# A nanobody against a tetratricopeptide repeat protein from Aureispira

A tryptophan was the most distinctive residue of this site, set on a helix among smaller hydrophobic side chains and near a long run of acidic ones. The target was a tetratricopeptide repeat protein from Aureispira, and the binder was a 113-residue nanobody. All structures and outcomes here were computed, so they are plausible predictions that no measurement has verified.

Target sequence: MNMKDDYPGDEVFDRIEELCDRGDAYMDEGKYRPALKRFWKAFDLLPAPKTQYPAGTWLLVCIGDINFQVQNYKGGVENLNKAKAFPEGAGNPFLHFRLAQCYFELDEKEAARTEFEQAFKVDGAAIFDDEDPKYWAFFQQKQ

Starting nanobody: DVQLQASGGGSVQAGGSLRLSCVASQNSAWPFWNGWYRQVPGSQRERVALIEMWWEDVAGSVEGRFTISRDNAKNSIYLQMNNLKPEDSAVYYCRAHRPQAYWGQGTQVTVSS

Folding the sequences together gives this model.
Amino acid sequence: MNMKDDYPGDEVFDRIEELCDRGDAYMDEGKYRPALKRFWKAFDLLPAPKTQYPAGTWLLVCIGDINFQVQNYKGGVENLNKAKAFPEGAGNPFLHFRLAQCYFELDEKEAARTEFEQAFKVDGAAIFDDEDPKYWAFFQQKQ
Amino acid sequence: DVQLQASGGGSVQAGGSLRLSCVASQNSAWPFWNGWYRQVPGSQRERVALIEMWWEDVAGSVEGRFTISRDNAKNSIYLQMNNLKPEDSAVYYCRAHRPQAYWGQGTQVTVSS
Repeated sequence: MNMKDDYPGDEVFDRIEELCDRGDAYMDEGKYRPALKRFWKAFDLLPAPKTQYPAGTWLLVCIGDINFQVQNYKGGVENLNKAKAFPEGAGNPFLHFRLAQCYFELDEKEAARTEFEQAFKVDGAAIFDDEDPKYWAFFQQKQ
Repeated sequence: DVQLQASGGGSVQAGGSLRLSCVASQNSAWPFWNGWYRQVPGSQRERVALIEMWWEDVAGSVEGRFTISRDNAKNSIYLQMNNLKPEDSAVYYCRAHRPQAYWGQGTQVTVSS
């Protein structure tokens, strides 16, 4: 099904890509605040209602991942949950995995387990590879 | 980190066809796919085809000749390239997010007259 409304147009998408390239460069330099500013600016370029656009999904997931990386776990929970309402958001294993990690670090263990289960349902044990072993150890525990 | 492996390039005469494939690594199934881009030496990389969950689109210069598709079970996207022209010669790159944008290593397409 082709949903023209799911595409913000070449001009807007080109600007989003340019901003994301700049944000990525800041990430490579370890400059998280300038990076976040670029990703939020890219998100703000989406026409209303923003929830129609898959670009909104991966922008919010990127922002939530940066929130996790800088230990702003509450920000990560907020933005990753928001991404669930965007196309391809709910059910995406990376989204659920990072959300689970944020909940875990906030000591919200029941929420963390729920989100890890969603990620595991899609990617299996492999999604835990290359992550802190504490998340896999937690997930393997019985409730 | 997710790695993207692009393949399927090669040499073909004008009018020919090629099918490009891009597979994401087993450790990072279901990246947020963007699509395919191409770059001719000395030029900026240009978007050729976009794919999102519910829609696809291709650049006007390849409309009717190229088709993008995805296979989530194989964690892959494809670019079917028909009626190739010499101006389609380029290195083709796949792109996705997880969470930053990242690229495949490229696959060369060469179309001779």

Numbering runs sequentially along each chain and follows no antibody scheme.

## CDR1 and the flanks of CDR2

Given N34S in CDR1, predicted binding stayed about level. The edit shortened a polar side chain, but neither the start nor this mutant could be placed reliably on the target, leaving no contacts to compare. The start remained the running best.

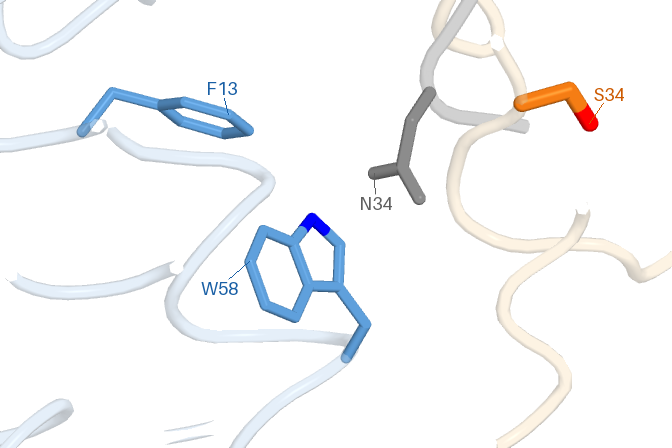
N34S with target Phe13 and Trp58, showing the old side chain in gray, the new one in orange and target residues in blue. In every panel, a dashed line is a polar contact in that particular model; the text follows the consensus of the predictions, so the two can differ.

For L50I in CDR2, the prediction was weaker binding than the running best. Isoleucine kept the hydrophobic volume and moved the branch closer to the backbone. With both poses uncertain, the contacts could not explain the loss.

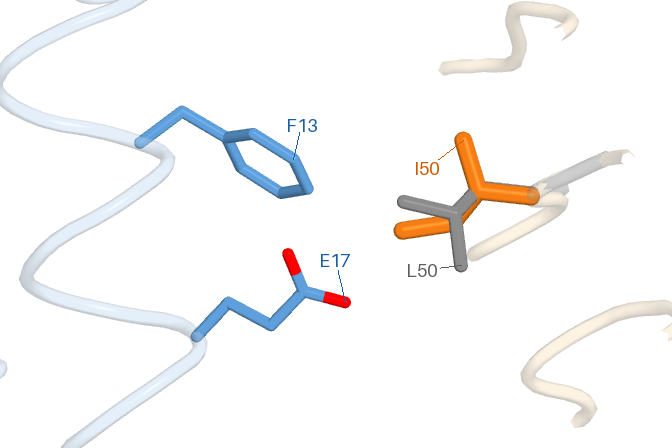
L50I with target Phe13 and Glu17, the old binder laid onto the new pose.

The modelled interaction between the target and the D57V mutant benefited greatly. A previously uncertain binder settled into a defined pose, with Val57 of CDR2 resting against Tyr7 in a target loop. Valine probably suited that ring better than aspartate, and shedding a negative charge may have eased the approach to an acidic target. This became the running best.

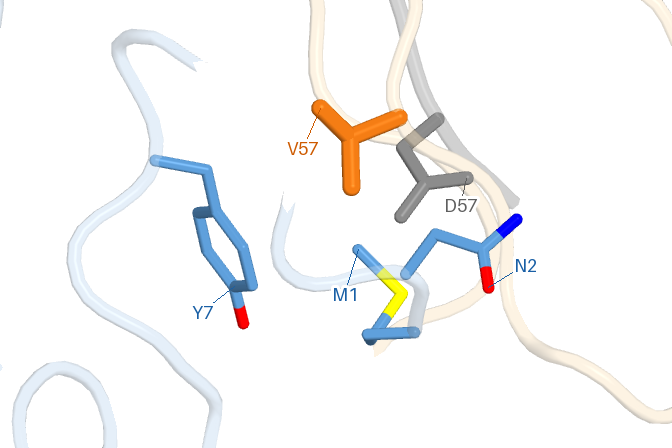
D57V with target Met1, Asn2 and Tyr7.

## CDR3 and the acidic helix

After H97G and Q100R, both in CDR3, the predicted affinity was far lower. Binder His97 had leaned on target Trp58, while binder Gln100 had touched target Asp24 and Met27 and hydrogen-bonded to the Asp24 backbone and to Asp28. The mutant had no dependable pose. Glycine may have uncovered the tryptophan and loosened the loop, though it was not tested alone.

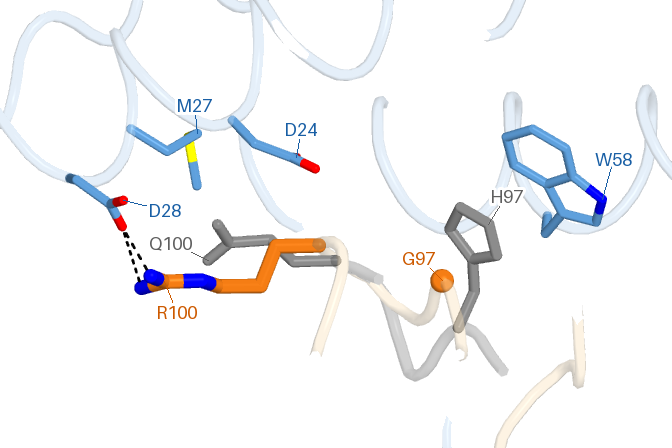
H97G and Q100R with target Asp24, Met27, Asp28 and Trp58.

M53A with Q100R was flagged for a large predicted gain in affinity. Binder Arg100 kept the glutamine's packing and its hydrogen bond to the target backbone, and formed salt bridges with target Asp24 and Asp28, as one might expect of a long cation beside an acidic helix. In CDR2, Met53 had touched target Pro87 and Glu88, whereas Ala53 lay against target Pro54 and Glu88. Binder Glu52 also reached target Phe13, although binder Arg47 stopped packing against target Glu17 and binder Ala101 lost a backbone hydrogen bond to target Asp24.

Both edits joined D57V in the running best, and their shares of the gain could not be separated. Seeing Q100R here did make H97G the likelier cause of the preceding loss.

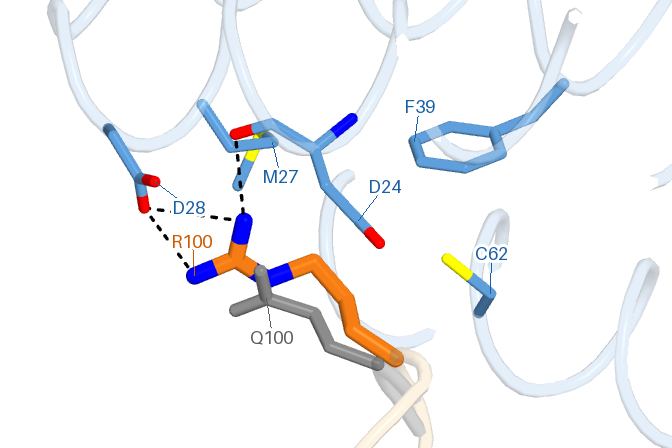
Q100R with target Asp24, Met27, Asp28, Phe39 and Cys62.

## Around the target's Val61

With W33F in CDR1, the modelled association seemed to deteriorate sharply. Neither ring made a consistent target contact, yet binder Phe32 came off target Val61, and binder Arg47 lost its hydrogen bond to target Tyr7 and its packing against Phe13. The larger tryptophan may have been supporting the shape of the binding surface.

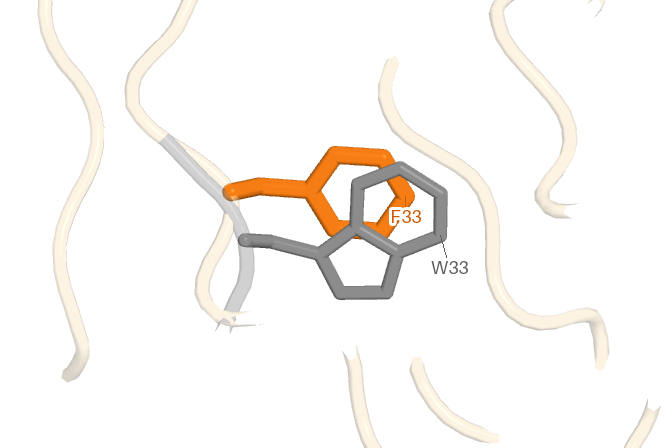
W33F, with no target residue close enough to be drawn.

Given P99L in CDR3, predicted binding dropped steeply. Leucine met the same target residues as proline (Val61, Cys62, Asp65 and Phe94), but the nanobody shifted. Its Trp33 gained target Phe13 and Trp58, while its Trp30 lost a backbone hydrogen bond to target Asn92 and CDR2 gave up some packing. Proline's compact, rigid ring probably set a loop shape that suited the rest of the interface.

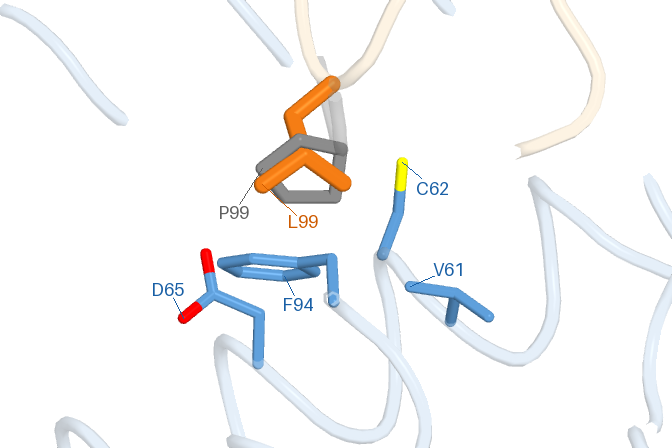
P99L with target Val61, Cys62, Asp65 and Phe94.

## CDR2 and the base of CDR3

For W54L with R95Y, the computed call was much weaker binding than the running best. Binder Trp54 had rested on target Pro87, and binder Arg95 had formed salt bridges with target Glu17 and Asp21. No reliable pose remained. Neutral tyrosine could not replace those charge pairs, which was a plausible cause, though the smaller residue at 54 may have contributed.

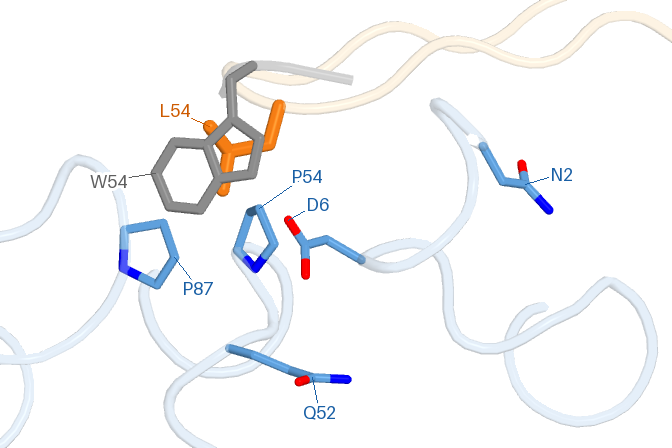
W54L with target Asn2, Asp6, Gln52, Pro54 and Pro87.

The predicted interaction between the target and the mutant carrying L50D and R95Y suffered badly, and again the pose became uncertain. Besides losing Arg95, the binder traded Leu50, which had nestled against target Tyr7 and Phe13, for a carboxylate poorly suited to those rings. Either edit might have been enough.

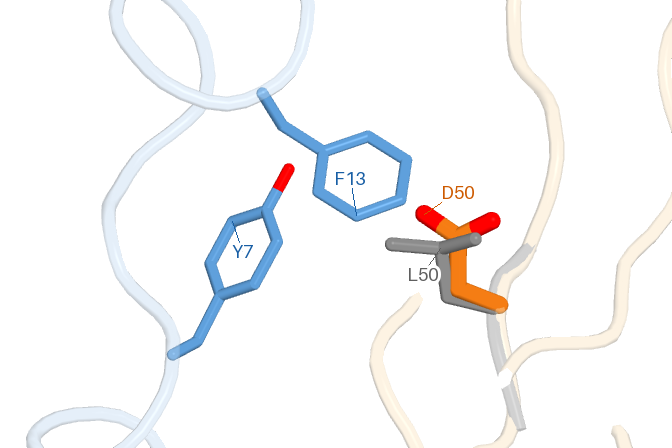
L50D with target Tyr7 and Phe13, the mutant laid onto the earlier design's pose.

## The hydrophobic patch beside the target's Trp58

After F32L and P99L, the expected affinity was far lower. Phe32 of CDR1 had spanned target Thr57, Trp58, Val61 and Asn92, but Leu32 reached only Trp58, and binder Leu99 kept only target Asp65. The nanobody shifted, and new packing by its Trp33 evidently did not compensate. Since P99L had been costly alone, the part played by F32L was unclear.

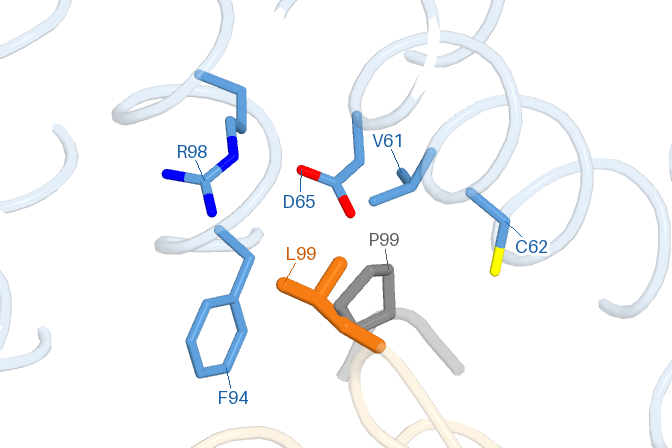
P99L with target Val61, Cys62, Asp65, Phe94 and Arg98.

P99I alone was flagged for a large predicted loss of affinity. Isoleucine retained only target Phe94 from the proline's partners, and binder Phe32 left target Val61 and Asn92 while picking up Pro54. Both bulkier aliphatic replacements had now fared poorly, suggesting that shape and backbone restraint mattered more here than hydrophobic bulk.

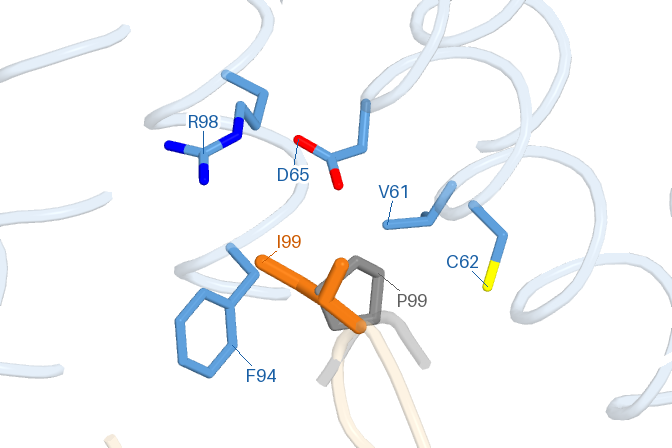
P99I with target Val61, Cys62, Asp65, Phe94 and Arg98.

With F32I and R95I, the modelled association seemed to deteriorate severely. The binder gave up both the ring that lay against target Trp58 and the charge that paired with target Glu17 and Asp21, and could no longer be placed with confidence. Every mutant lacking Arg95 had lost its pose, which implicated that arginine, although each carried a second edit.

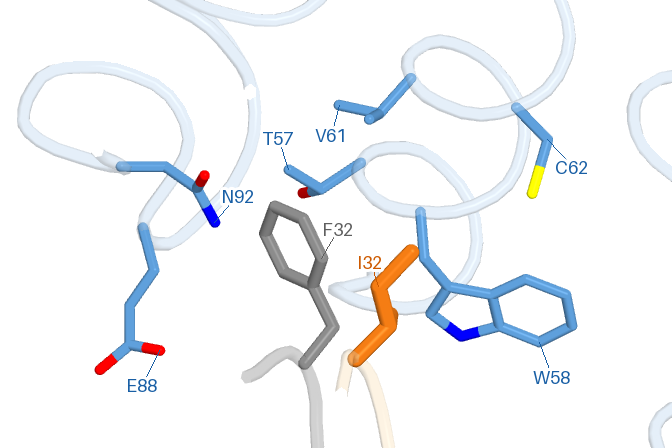
F32I with target Thr57, Trp58, Val61, Cys62, Glu88 and Asn92.

## The outer loops and the middle of CDR3

Given S28P and W54F, predicted binding dropped. Position 28 in CDR1 had no lasting target contact as either serine or proline. Binder Phe54 kept the tryptophan's contact with target Pro87 and added Asp6 and Glu88. Binder Trp55 gained a hydrogen bond to the target's Asp6 backbone, while binder Arg47 lost its bond to target Tyr7. These mixed changes did not clearly explain the decline.

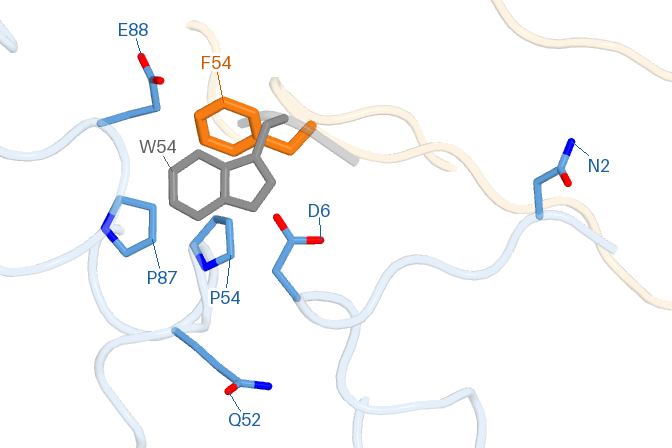
W54F with target Asn2, Asp6, Gln52, Pro54, Pro87 and Glu88.

For H97R with P99L, the prediction was weaker binding than the running best. Like histidine, binder Arg97 lay against target Trp58, and it added a salt bridge to target Asp24. Binder Leu99 held target Asp65 and Phe94 but lost Val61 and Cys62. The setback was milder than with P99L alone, so the new charge pair may have offset part of the cost.

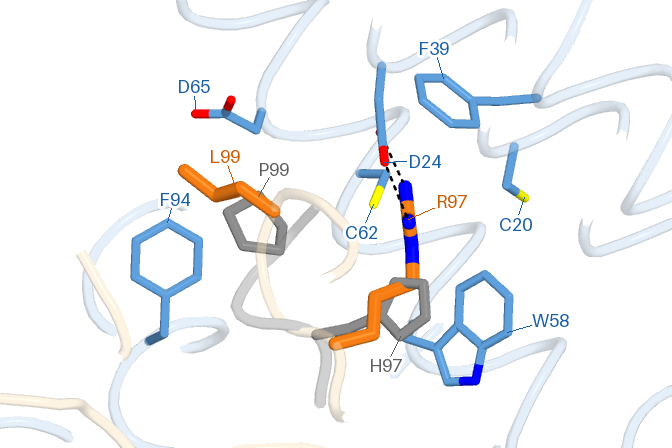
H97R and P99L with target Cys20, Asp24, Phe39, Trp58, Cys62, Asp65 and Phe94.

The computed interaction between the target and the mutant carrying W30S and H97W was essentially unaffected. Binder Ser30 kept the backbone hydrogen bond to target Asn92 and the contact with Pro93, but lacked the tryptophan's packing against Gly91 and Asn92. Binder Trp97 extended beyond target Trp58 to Cys20, Phe39 and Cys62, while binder Pro99 came off target Val61 and Cys62. Gains and losses may have cancelled, and neither edit was carried forward.

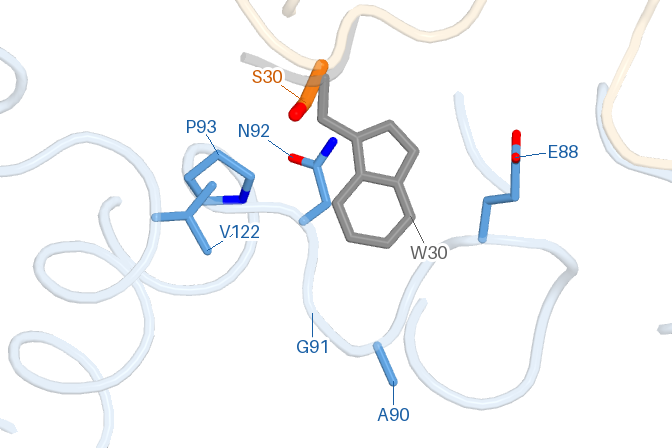
W30S with target Glu88, Ala90, Gly91, Asn92, Pro93 and Val122.

After E52I and W55I in CDR2, the predicted affinity was higher. Binder Glu52 had touched target Phe13 and Pro54, whereas Ile52 sat on Pro54 and Ala55. Binder Ile55 kept the tryptophan's contacts with target Tyr7 and Pro54 and exchanged Pro8 for Asp6. Binder Trp33 now met target Phe13 and Trp58, and binder Trp54 reached target Asp6.

Some polar contacts went: binder Trp30 lost its backbone bond to target Asn92, and binder Arg47 its bond to target Tyr7 and salt bridge with Asp10. Replacing an acid with an aliphatic side chain plausibly suited this nonpolar spot on an acidic target, but neither edit was isolated. Both were kept.

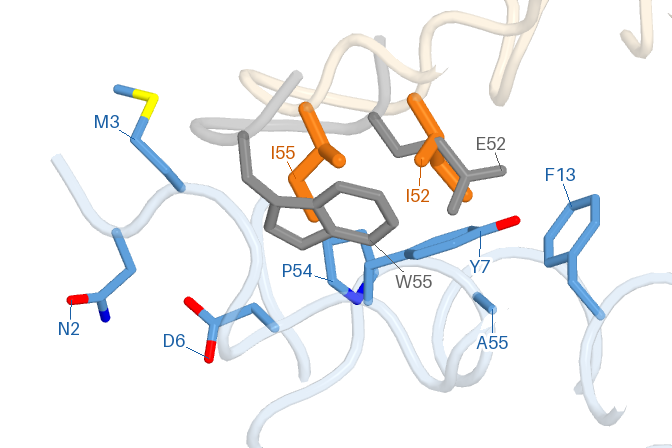
E52I and W55I with target Asn2, Met3, Asp6, Tyr7, Phe13, Pro54 and Ala55.

## The whole interface

The best design overall carried E52I, M53A, W55I, D57V and Q100R. Its interface was confidently modelled, and its predicted binding was far better than that of the start.

Final nanobody: DVQLQASGGGSVQAGGSLRLSCVASQNSAWPFWNGWYRQVPGSQRERVALIIAWIEVVAGSVEGRFTISRDNAKNSIYLQMNNLKPEDSAVYYCRAHRPRAYWGQGTQVTVSS

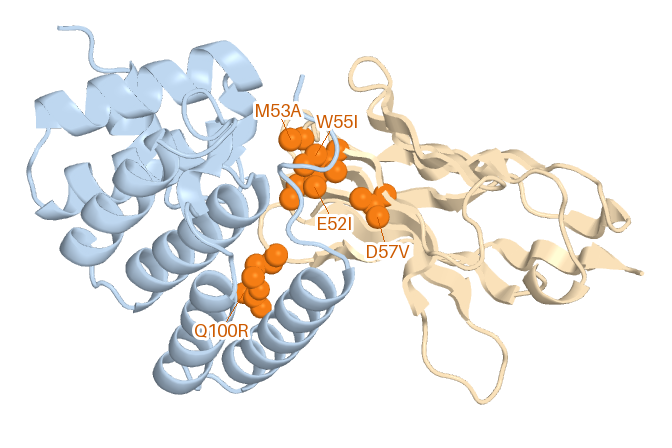
The final complex, with the target pale blue, the binder pale orange and side chains that differ from the start as orange spheres.

The predictions favored positive charge along the target's acidic helix. Binder Arg47 paired with target Asp14 and Glu17, binder Arg95 with Glu17 and Asp21, and binder Arg100 with Asp24 and Asp28, while framework Tyr37 hydrogen-bonded to Glu17. Around target Trp58, they favored rings at binder Phe32, Trp33 and His97, with Pro99 fitted against target Val61, Cys62 and Phe94. In CDR2 they favored a nonpolar face of Leu50, Ile52, Ala53, Trp54, Ile55 and Val57, covering target Tyr7, Phe13, Pro54 and Pro87.

The clearest things to avoid in the binder were aspartate at 57, leucine or isoleucine at 99, and phenylalanine at 33. On the less direct evidence of paired edits, the predictions also disfavored losing Arg95 or Phe32, glycine at 97, and an acid at 50 or 52.